Substitutions in a nanobody against nuclear receptor 2C2-associated protein

The target is nuclear receptor 2C2-associated protein from Mortierellaceae, possibly one domain of it: MTSLLNTDCRIKVSSVLNRETALYGKQFLTDDSEETCWNSESGSPQFIVMDFGRKVQVETIQLMFQGGFQVPETQGMTTSRVKIIFESSTDFFGRITIYKLDILGHDV

The starting nanobody, numbered sequentially along its chain, is: QVQLQESGGGLVQPGGSLRLSCAASGTSFSDNDMGWYRQAPGKERELVASILRLGAAYYAESVEGRFTISRDNVKNTLYLQMNSLKPEDTAMYYCRDIISNSWGQGTQVTVSS

Folding the sequences together gives this model.
Amino acid sequence: MTSLLNTDCRIKVSSVLNRETALYGKQFLTDDSEETCWNSESGSPQFIVMDFGRKVQVETIQLMFQGGFQVPETQGMTTSRVKIIFESSTDFFGRITIYKLDILGHDV
Amino acid sequence: QVQLQESGGGLVQPGGSLRLSCAASGTSFSDNDMGWYRQAPGKERELVASILRLGAAYYAESVEGRFTISRDNVKNTLYLQMNSLKPEDTAMYYCRDIISNSWGQGTQVTVSS
Repeated sequence: MTSLLNTDCRIKVSSVLNRETALYGKQFLTDDSEETCWNSESGSPQFIVMDFGRKVQVETIQLMFQGGFQVPETQGMTTSRVKIIFESSTDFFGRITIYKLDILGHDV
Repeated sequence: QVQLQESGGGLVQPGGSLRLSCAASGTSFSDNDMGWYRQAPGKERELVASILRLGAAYYAESVEGRFTISRDNVKNTLYLQMNSLKPEDTAMYYCRDIISNSWGQGTQVTVSS
């Protein structure tokens, strides 16, 4: 089981706070820093789309929020694309802040 | 409400240094991402440097290596150390709490020979 995120994987996000991609852009999801982040605009839903460019079997999704990692439940399915939807936020301003993203599984 | 007050601006010769301060009140300072922005006459306001709540710092290419952003969470103060100043750095400098979208009144920096 290995990371499915590589240079061929395309990541899109629903929004970036104040459109300041140099501060909060999608690149900070996979830059191996736990101090940088993607930060969305307020409102729901917010989302991350990952297009792997190939068929993969997804086993585990890892998300780092402020204060720690969470591992949302997956269906363990074969796909070429994953969309993570955040339907609500506990943030006072209703924004999503993710410091690190990884997807673990197998190439098919 | 977040209140921000800048200080430390002034007139300085090229190559000189200044340290800007931004005192914050009415906020949980340590929980917020902070930034310095500047606006020169006839130009749009631009991000100069930011420091995120977990410590990551960003610098505009034009100031990288010359400016250093820092924060003191005990004193609720944001700093910008500005070294090797150039005439192009002349601008009104603004402190911003990026999370609450609160701005200070600005402090003028003028670099002139």

All structures and binding changes here are computed by a structure prediction model, and none is measured.

The first variant combines Y58Q and I98F. If both are made, the parent sequence is predicted to remain the better binder. In the parent, Tyr58 of CDR2 lies against target Ala22 and Leu23, and Ile98 of CDR3 against target Tyr24. Glutamine offers less nonpolar surface and phenylalanine needs more room, but the variant cannot be placed reliably on the target, so either could be responsible.

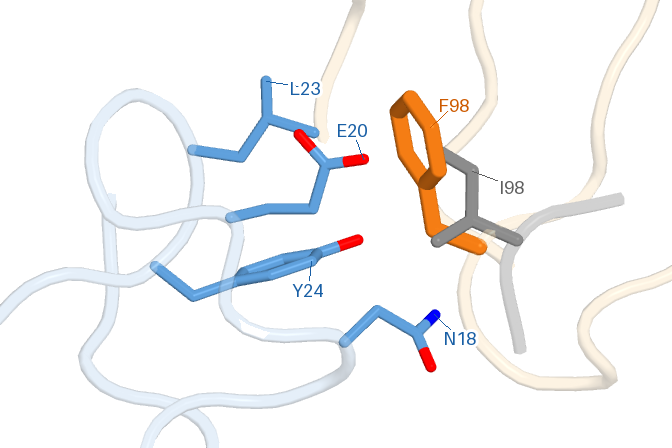
I98F is shown with target Asn18, Glu20, Leu23 and Tyr24, with the old side chain gray, the new one orange and target residues blue. Only one of the repeated predictions is pictured each time, with dashes for its possible hydrogen bonds; a bond that most other predictions lack is treated as absent in the text.

For L54I, in CDR2, there is reason to expect weaker binding. Leu54 rests on target Glu35 and Tyr99, while the isoleucine variant has no dependable binding geometry. The two side chains are isomers, so shape is the likely issue: isoleucine branches closer to the backbone.

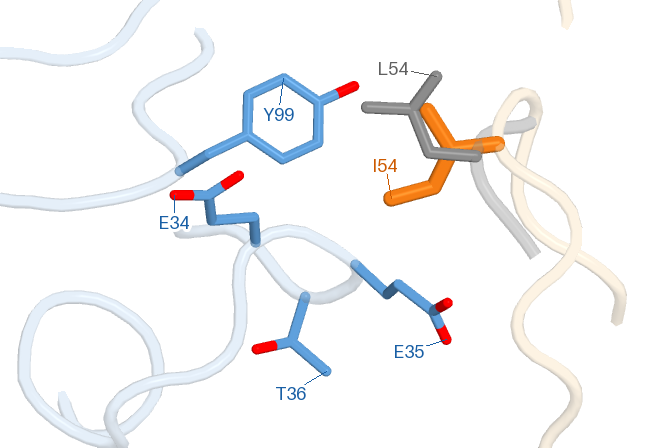
L54I is shown with target Glu34, Glu35, Thr36 and Tyr99.

Put simply, L54R is predicted to make the nanobody stick more tightly. Arg54 preserves the packing on target Glu35 and Tyr99 and adds hydrogen bonds to the backbone of Glu34 and Gln66, although binder Arg53 gives up its own bond to Gln66. Arginine probably suits this acidic patch because its long stem can pack while its positive tip donates hydrogen bonds. L54R enters the parent sequence.

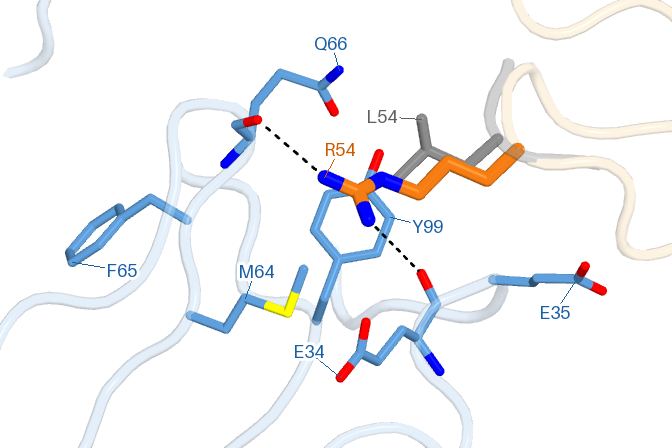
L54R is shown with target Glu34, Glu35, Gln66 and Tyr99.

If S50M and G55A are introduced in CDR2, the parent is predicted to be much the better binder. Its Ser50 sits against target Leu23, and Gly55 grazes Glu35. Methionine may crowd the leucine, or alanine may restrict the loop, but the model settles on no arrangement that could distinguish these explanations.

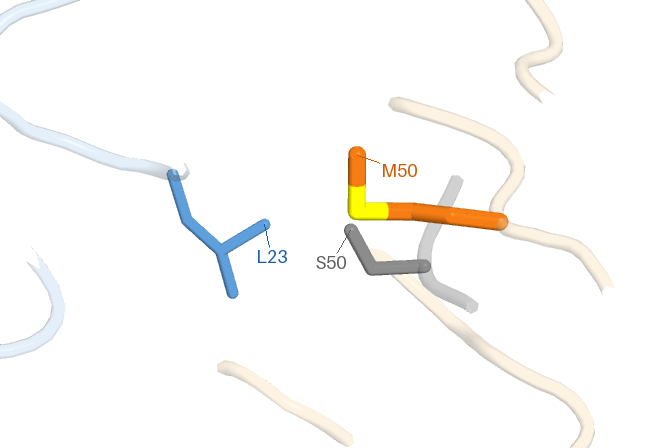
S50M is shown with target Leu23.

With R54F, there is reason to expect much weaker binding. Phenylalanine cannot reproduce the hydrogen bonds from Arg54 to the target backbone at Glu34 and Gln66, and the modelled complex becomes uncertain. A rigid, uncharged ring seems a poor replacement here.

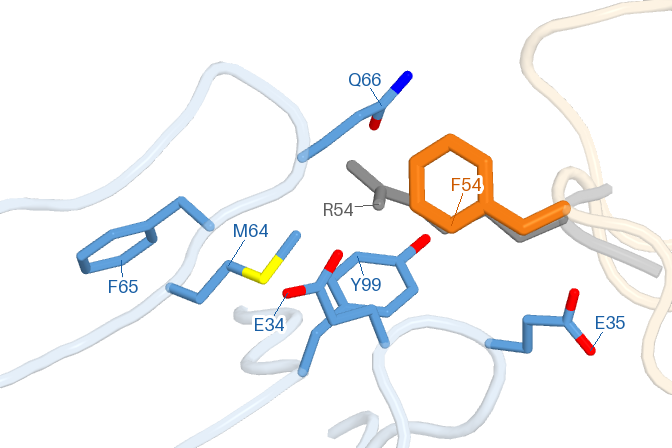
R54F is shown with target Glu34, Glu35, Gln66 and Tyr99.

The CDR3 substitution I99R is predicted to make the nanobody stick less tightly. Ile99 packs against target Phe93 and forms a backbone hydrogen bond to Arg95. The variant's position is unresolved, but it plausibly suffers from trading a nonpolar contact for a positive charge near the target's arginine.

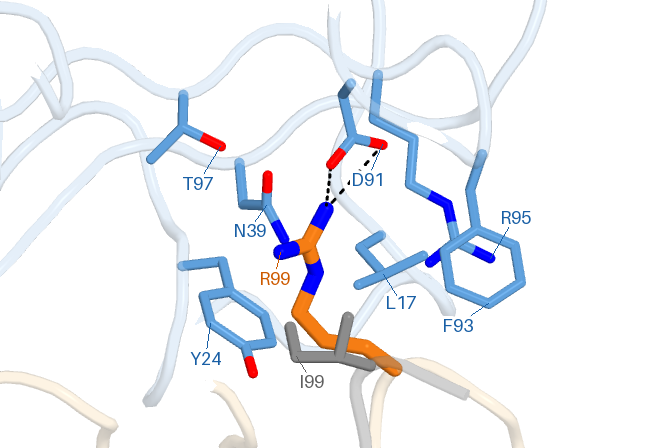
I99R is shown with target Tyr24, Phe93 and Arg95.

If L52K, A56Y and S100D are made together, the parent is expected to bind far better. In CDR2, Leu52 meets target Tyr24 and Ala56 meets Glu35, while Ser100 of CDR3 just reaches Phe93. The variant puts two charges near aromatic rings and a large ring in place of a methyl group. It yields no trustworthy complex, and the three effects cannot be separated.

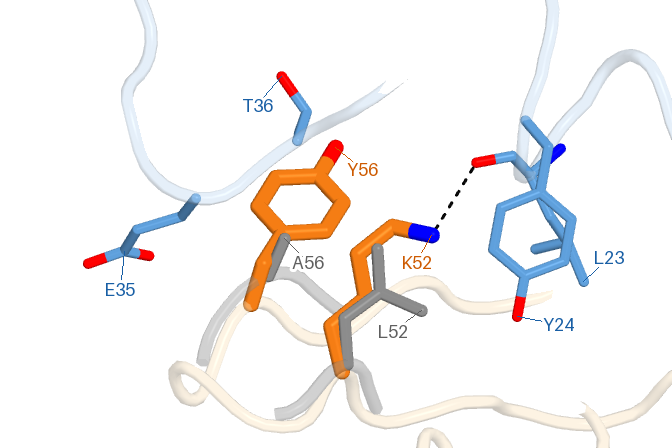
L52K and A56Y are shown with target Leu23, Tyr24, Glu35 and Thr36.

Pairing N32S in CDR1 with A57I in CDR2 gives reason to expect stronger binding. Neither position touches the target consistently, before or after, so the contacts do not explain the gain. An indirect effect on loop shape is possible. Both substitutions join the parent sequence.

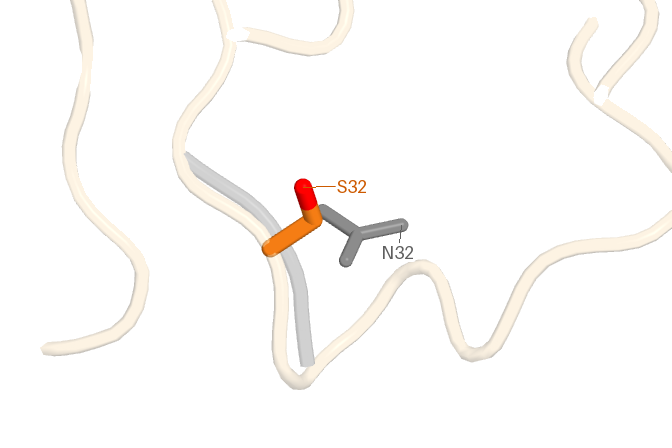
N32S is shown with no target residue close enough to be drawn.

Put simply, Y58M with S100G is predicted to loosen binding greatly. Met58 keeps target Leu23 and reaches Phe28 but leaves Ala22, and Gly100 loses the faint contact with Phe93. Binder Ile98 gains contact with Leu23, while Ser50 loses it and Ala56 parts from target Thr36. The new contacts apparently do not make up for the old ones.

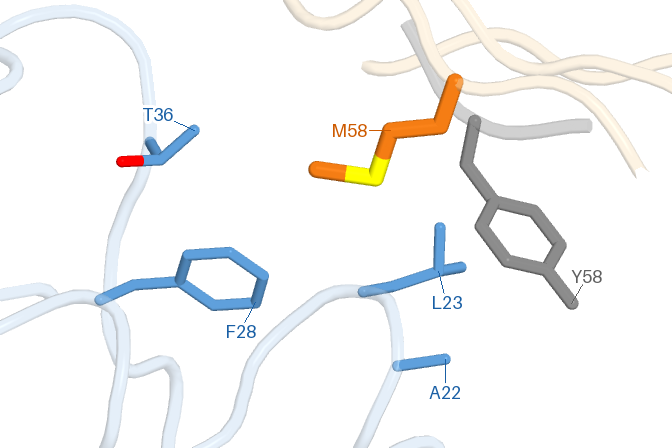
Y58M is shown with target Ala22, Leu23, Phe28 and Thr36.

If Y58R, R96N and I99V are combined, the parent is predicted to win by a wide margin. Arg58 still covers target Ala22 and Leu23, adding a hydrogen bond to the Ala22 backbone, and Val99 retains the contacts with Phe93 and Arg95. Binder Ser100 settles onto Phe93 as Ser50 leaves Leu23. In CDR3, however, the short, neutral Asn96 loses the salt bridge from Arg96 to target Glu20. That is a plausible cause, though it is not tested alone.

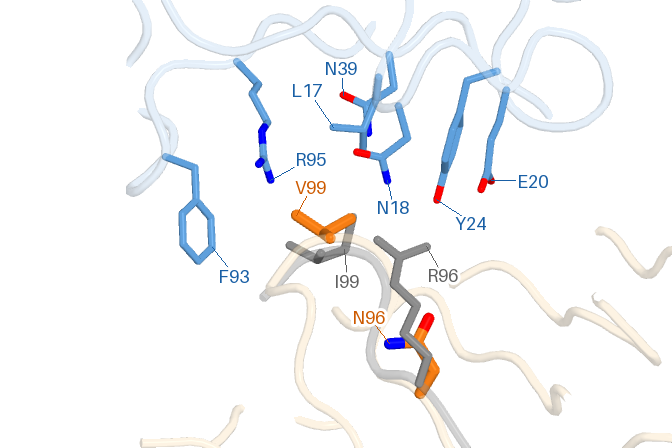
I99V and R96N are shown with target Glu20, Tyr24, Phe93 and Arg95.

For G55N with I99V, there is reason to expect weaker binding. Asn55 brushes target Glu35 as glycine does, and Val99 keeps both the packing on Phe93 and the backbone bond to Arg95. These unchanged contacts leave the decline unexplained.

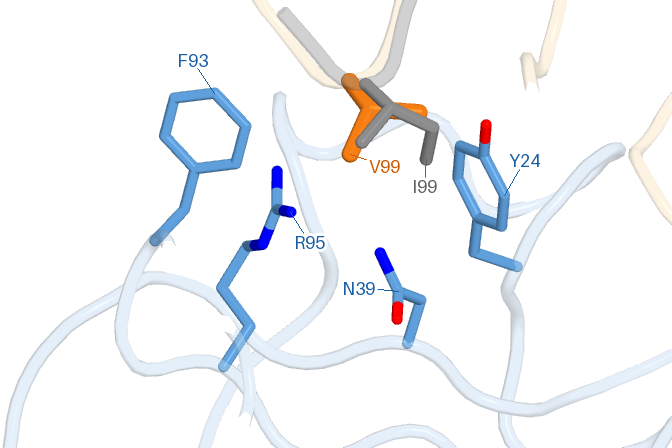
I99V is shown with target Tyr24, Phe93 and Arg95.

On its own, L52Y is predicted to make the nanobody stick less tightly. Tyr52 keeps leucine's contact with target Tyr24, and also packs on Leu23 and hydrogen bonds to its backbone. Binder Ala56 gains a backbone bond to target Glu35 but loses Thr36, and Ser50 loses Leu23. The larger ring seems to displace its neighbors, showing that added hydrogen bonds need not improve the overall fit.

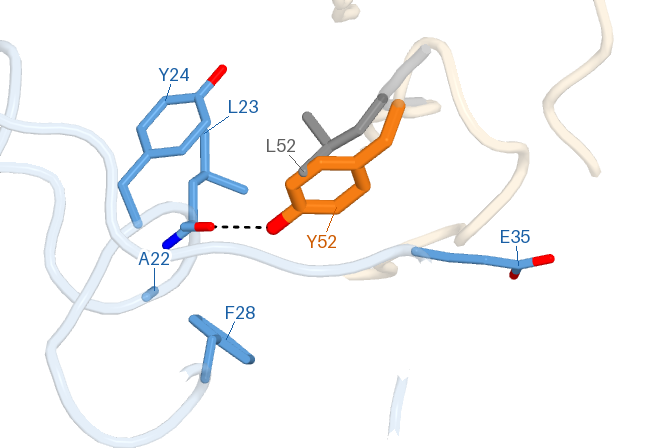
L52Y is shown with target Leu23, Tyr24 and Glu35.

If R54T, G55R and S100M are made, the parent is expected to remain far stronger. Thr54 still packs on target Glu35 and Tyr99, but bonds to the backbone of Glu35 in place of Gln66. Arg55 finds no stable partner. Met100 lies on target Phe93, while binder Ile99 loses that ring, Leu52 loses Tyr24 and Ala56 loses Thr36. The disturbance spans two loops and cannot be assigned to one substitution.

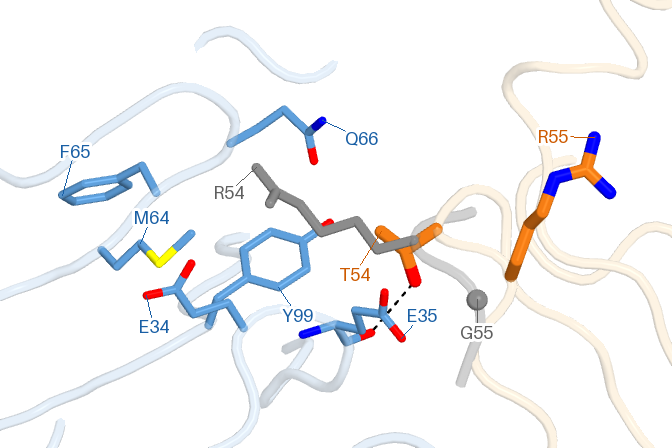
R54T and G55R are shown with target Glu34, Glu35, Gln66 and Tyr99.

With R54F and A56K, there is reason to expect much weaker binding. The variant gives up Arg54's bond to the target Gln66 backbone and puts a long lysine where Ala56 fits against Glu35 and Thr36. No reliable complex emerges. R54F alone fares similarly in an earlier parent, so a positive charge at position 56 does not appear to rescue it.

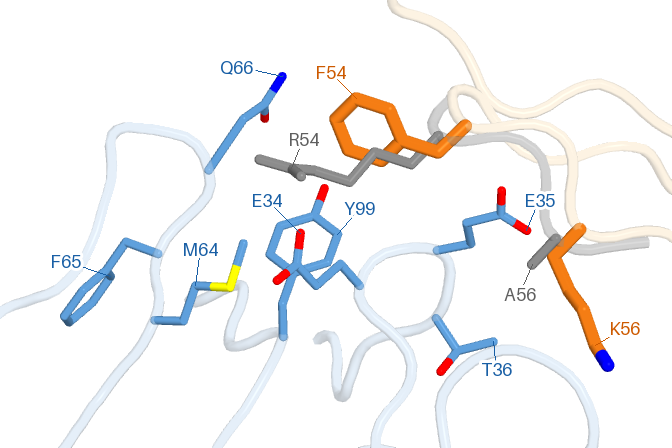
R54F and A56K are shown with target Glu35, Thr36, Gln66 and Tyr99.

Put simply, S28I, F29V and S100T together are predicted to tighten binding. Binder positions 28 and 29, in CDR1, make no lasting target contact in either form. Thr100 packs on target Phe93, which serine only skims. Its extra methyl group may help, though indirect contributions from CDR1 cannot be excluded. All three pass into the parent sequence.

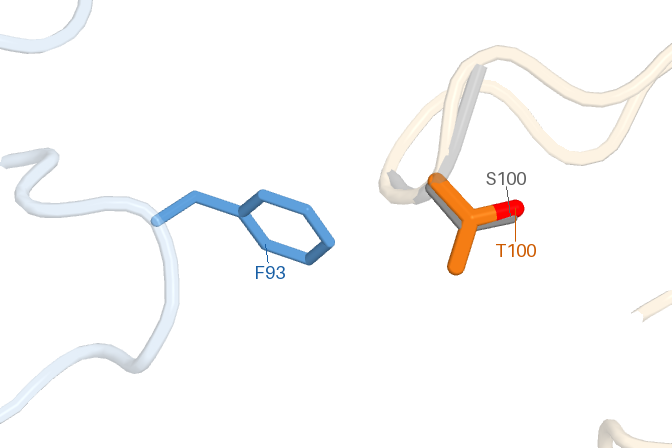
S100T is shown with target Phe93.

If R54Y and Y58E are introduced, the parent is predicted to be far superior. Tyrosine replaces the flexible arginine that reaches the target Gln66 backbone, and glutamate puts a charge where Tyr58 covers nonpolar Ala22 and Leu23. Either could be costly, and the variant's placement is too uncertain to say which.

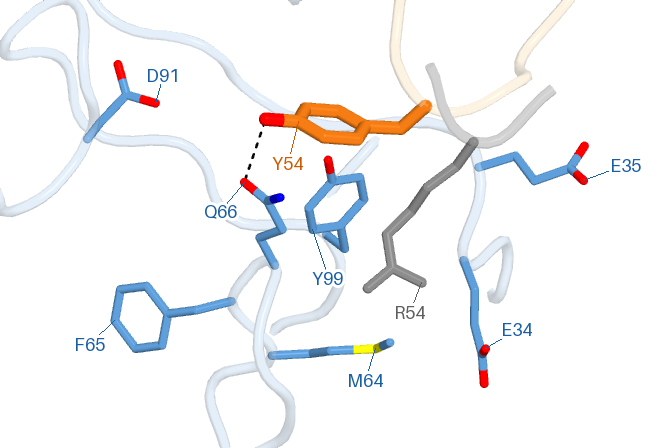
R54Y is shown with target Glu34, Glu35, Gln66 and Tyr99.

For L52I with R53K, both in CDR2, there is reason to expect much weaker binding. Lys53 packs on target Gln66, which Arg53 only grazes. Ile52, however, exchanges firm packing on Tyr24 for glancing contacts with it and surrounding residues, and binder Leu47 and Tyr58 both lose target Leu23. These chemically conservative changes appear together to unseat the nanobody from the helical patch.

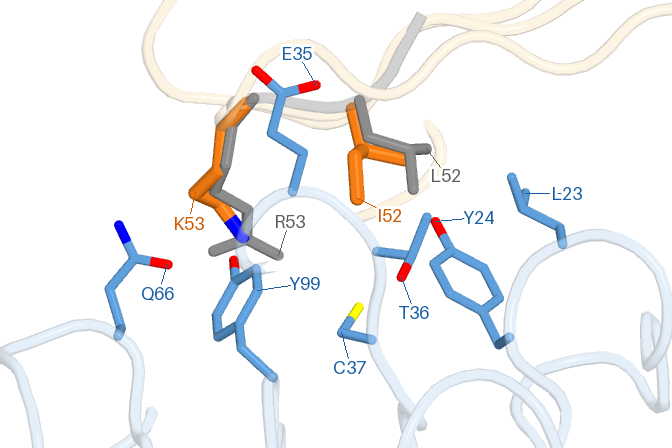
L52I and R53K are shown with target Leu23, Tyr24, Glu35 and Gln66.

With T100I, the nanobody is predicted to stick about as tightly as before. Both side chains branch near the backbone and pack on target Phe93, suggesting that threonine's hydroxyl is dispensable and that more nonpolar bulk adds little. The parent keeps Thr100.

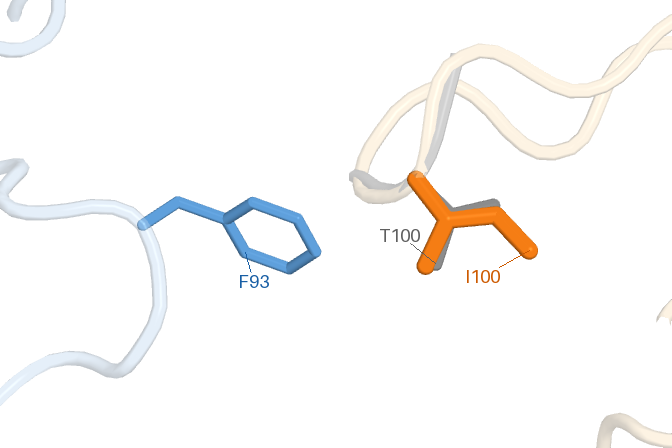
T100I is shown with target Phe93.

The best design carries S28I, F29V, N32S, L54R, A57I and S100T. It is predicted to bind far better than the starting nanobody, with moderate confidence in the modelled interface. Its sequence is: QVQLQESGGGLVQPGGSLRLSCAASGTIVSDSDMGWYRQAPGKERELVASILRRGAIYYAESVEGRFTISRDNVKNTLYLQMNSLKPEDTAMYYCRDIITNSWGQGTQVTVSS

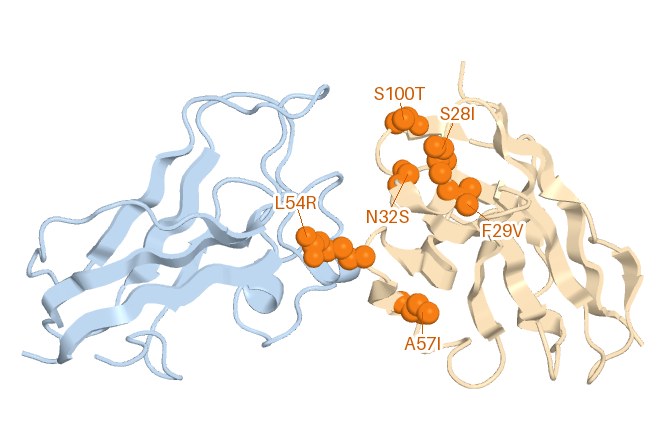
The whole final complex is shown with the target pale blue, the binder pale orange and the side chains that differ from the start as orange spheres.

The predictions favor a binder that covers the target's helical Ala22, Leu23 and Tyr24 with closely fitted, mostly nonpolar side chains. Binder Leu47, Ser50, Leu52, Tyr58 and Ile98 provide this surface, with Asp33 hydrogen bonding to Tyr24. Target Glu20 takes a salt bridge from Arg96 and a hydrogen bond from framework Tyr37. The clearest preference is for arginine at binder position 54, long enough to pack on target Glu35 and Tyr99 and bond to the Gln66 backbone, with small Gly55 and Ala56 beside it. At target Phe93, the favored partners are Ile99, whose backbone also bonds to Arg95, and threonine or isoleucine at position 100.

The predictions argue against isoleucine or phenylalanine at binder position 54, tyrosine at 52 and arginine at 99. Replacing Tyr58 or Arg96, or enlarging Ser50, Gly55 or Ala56, also looks unfavorable, though that evidence comes only from combined substitutions. New contacts appear most useful when they leave the packing around target Leu23 and Tyr24 intact.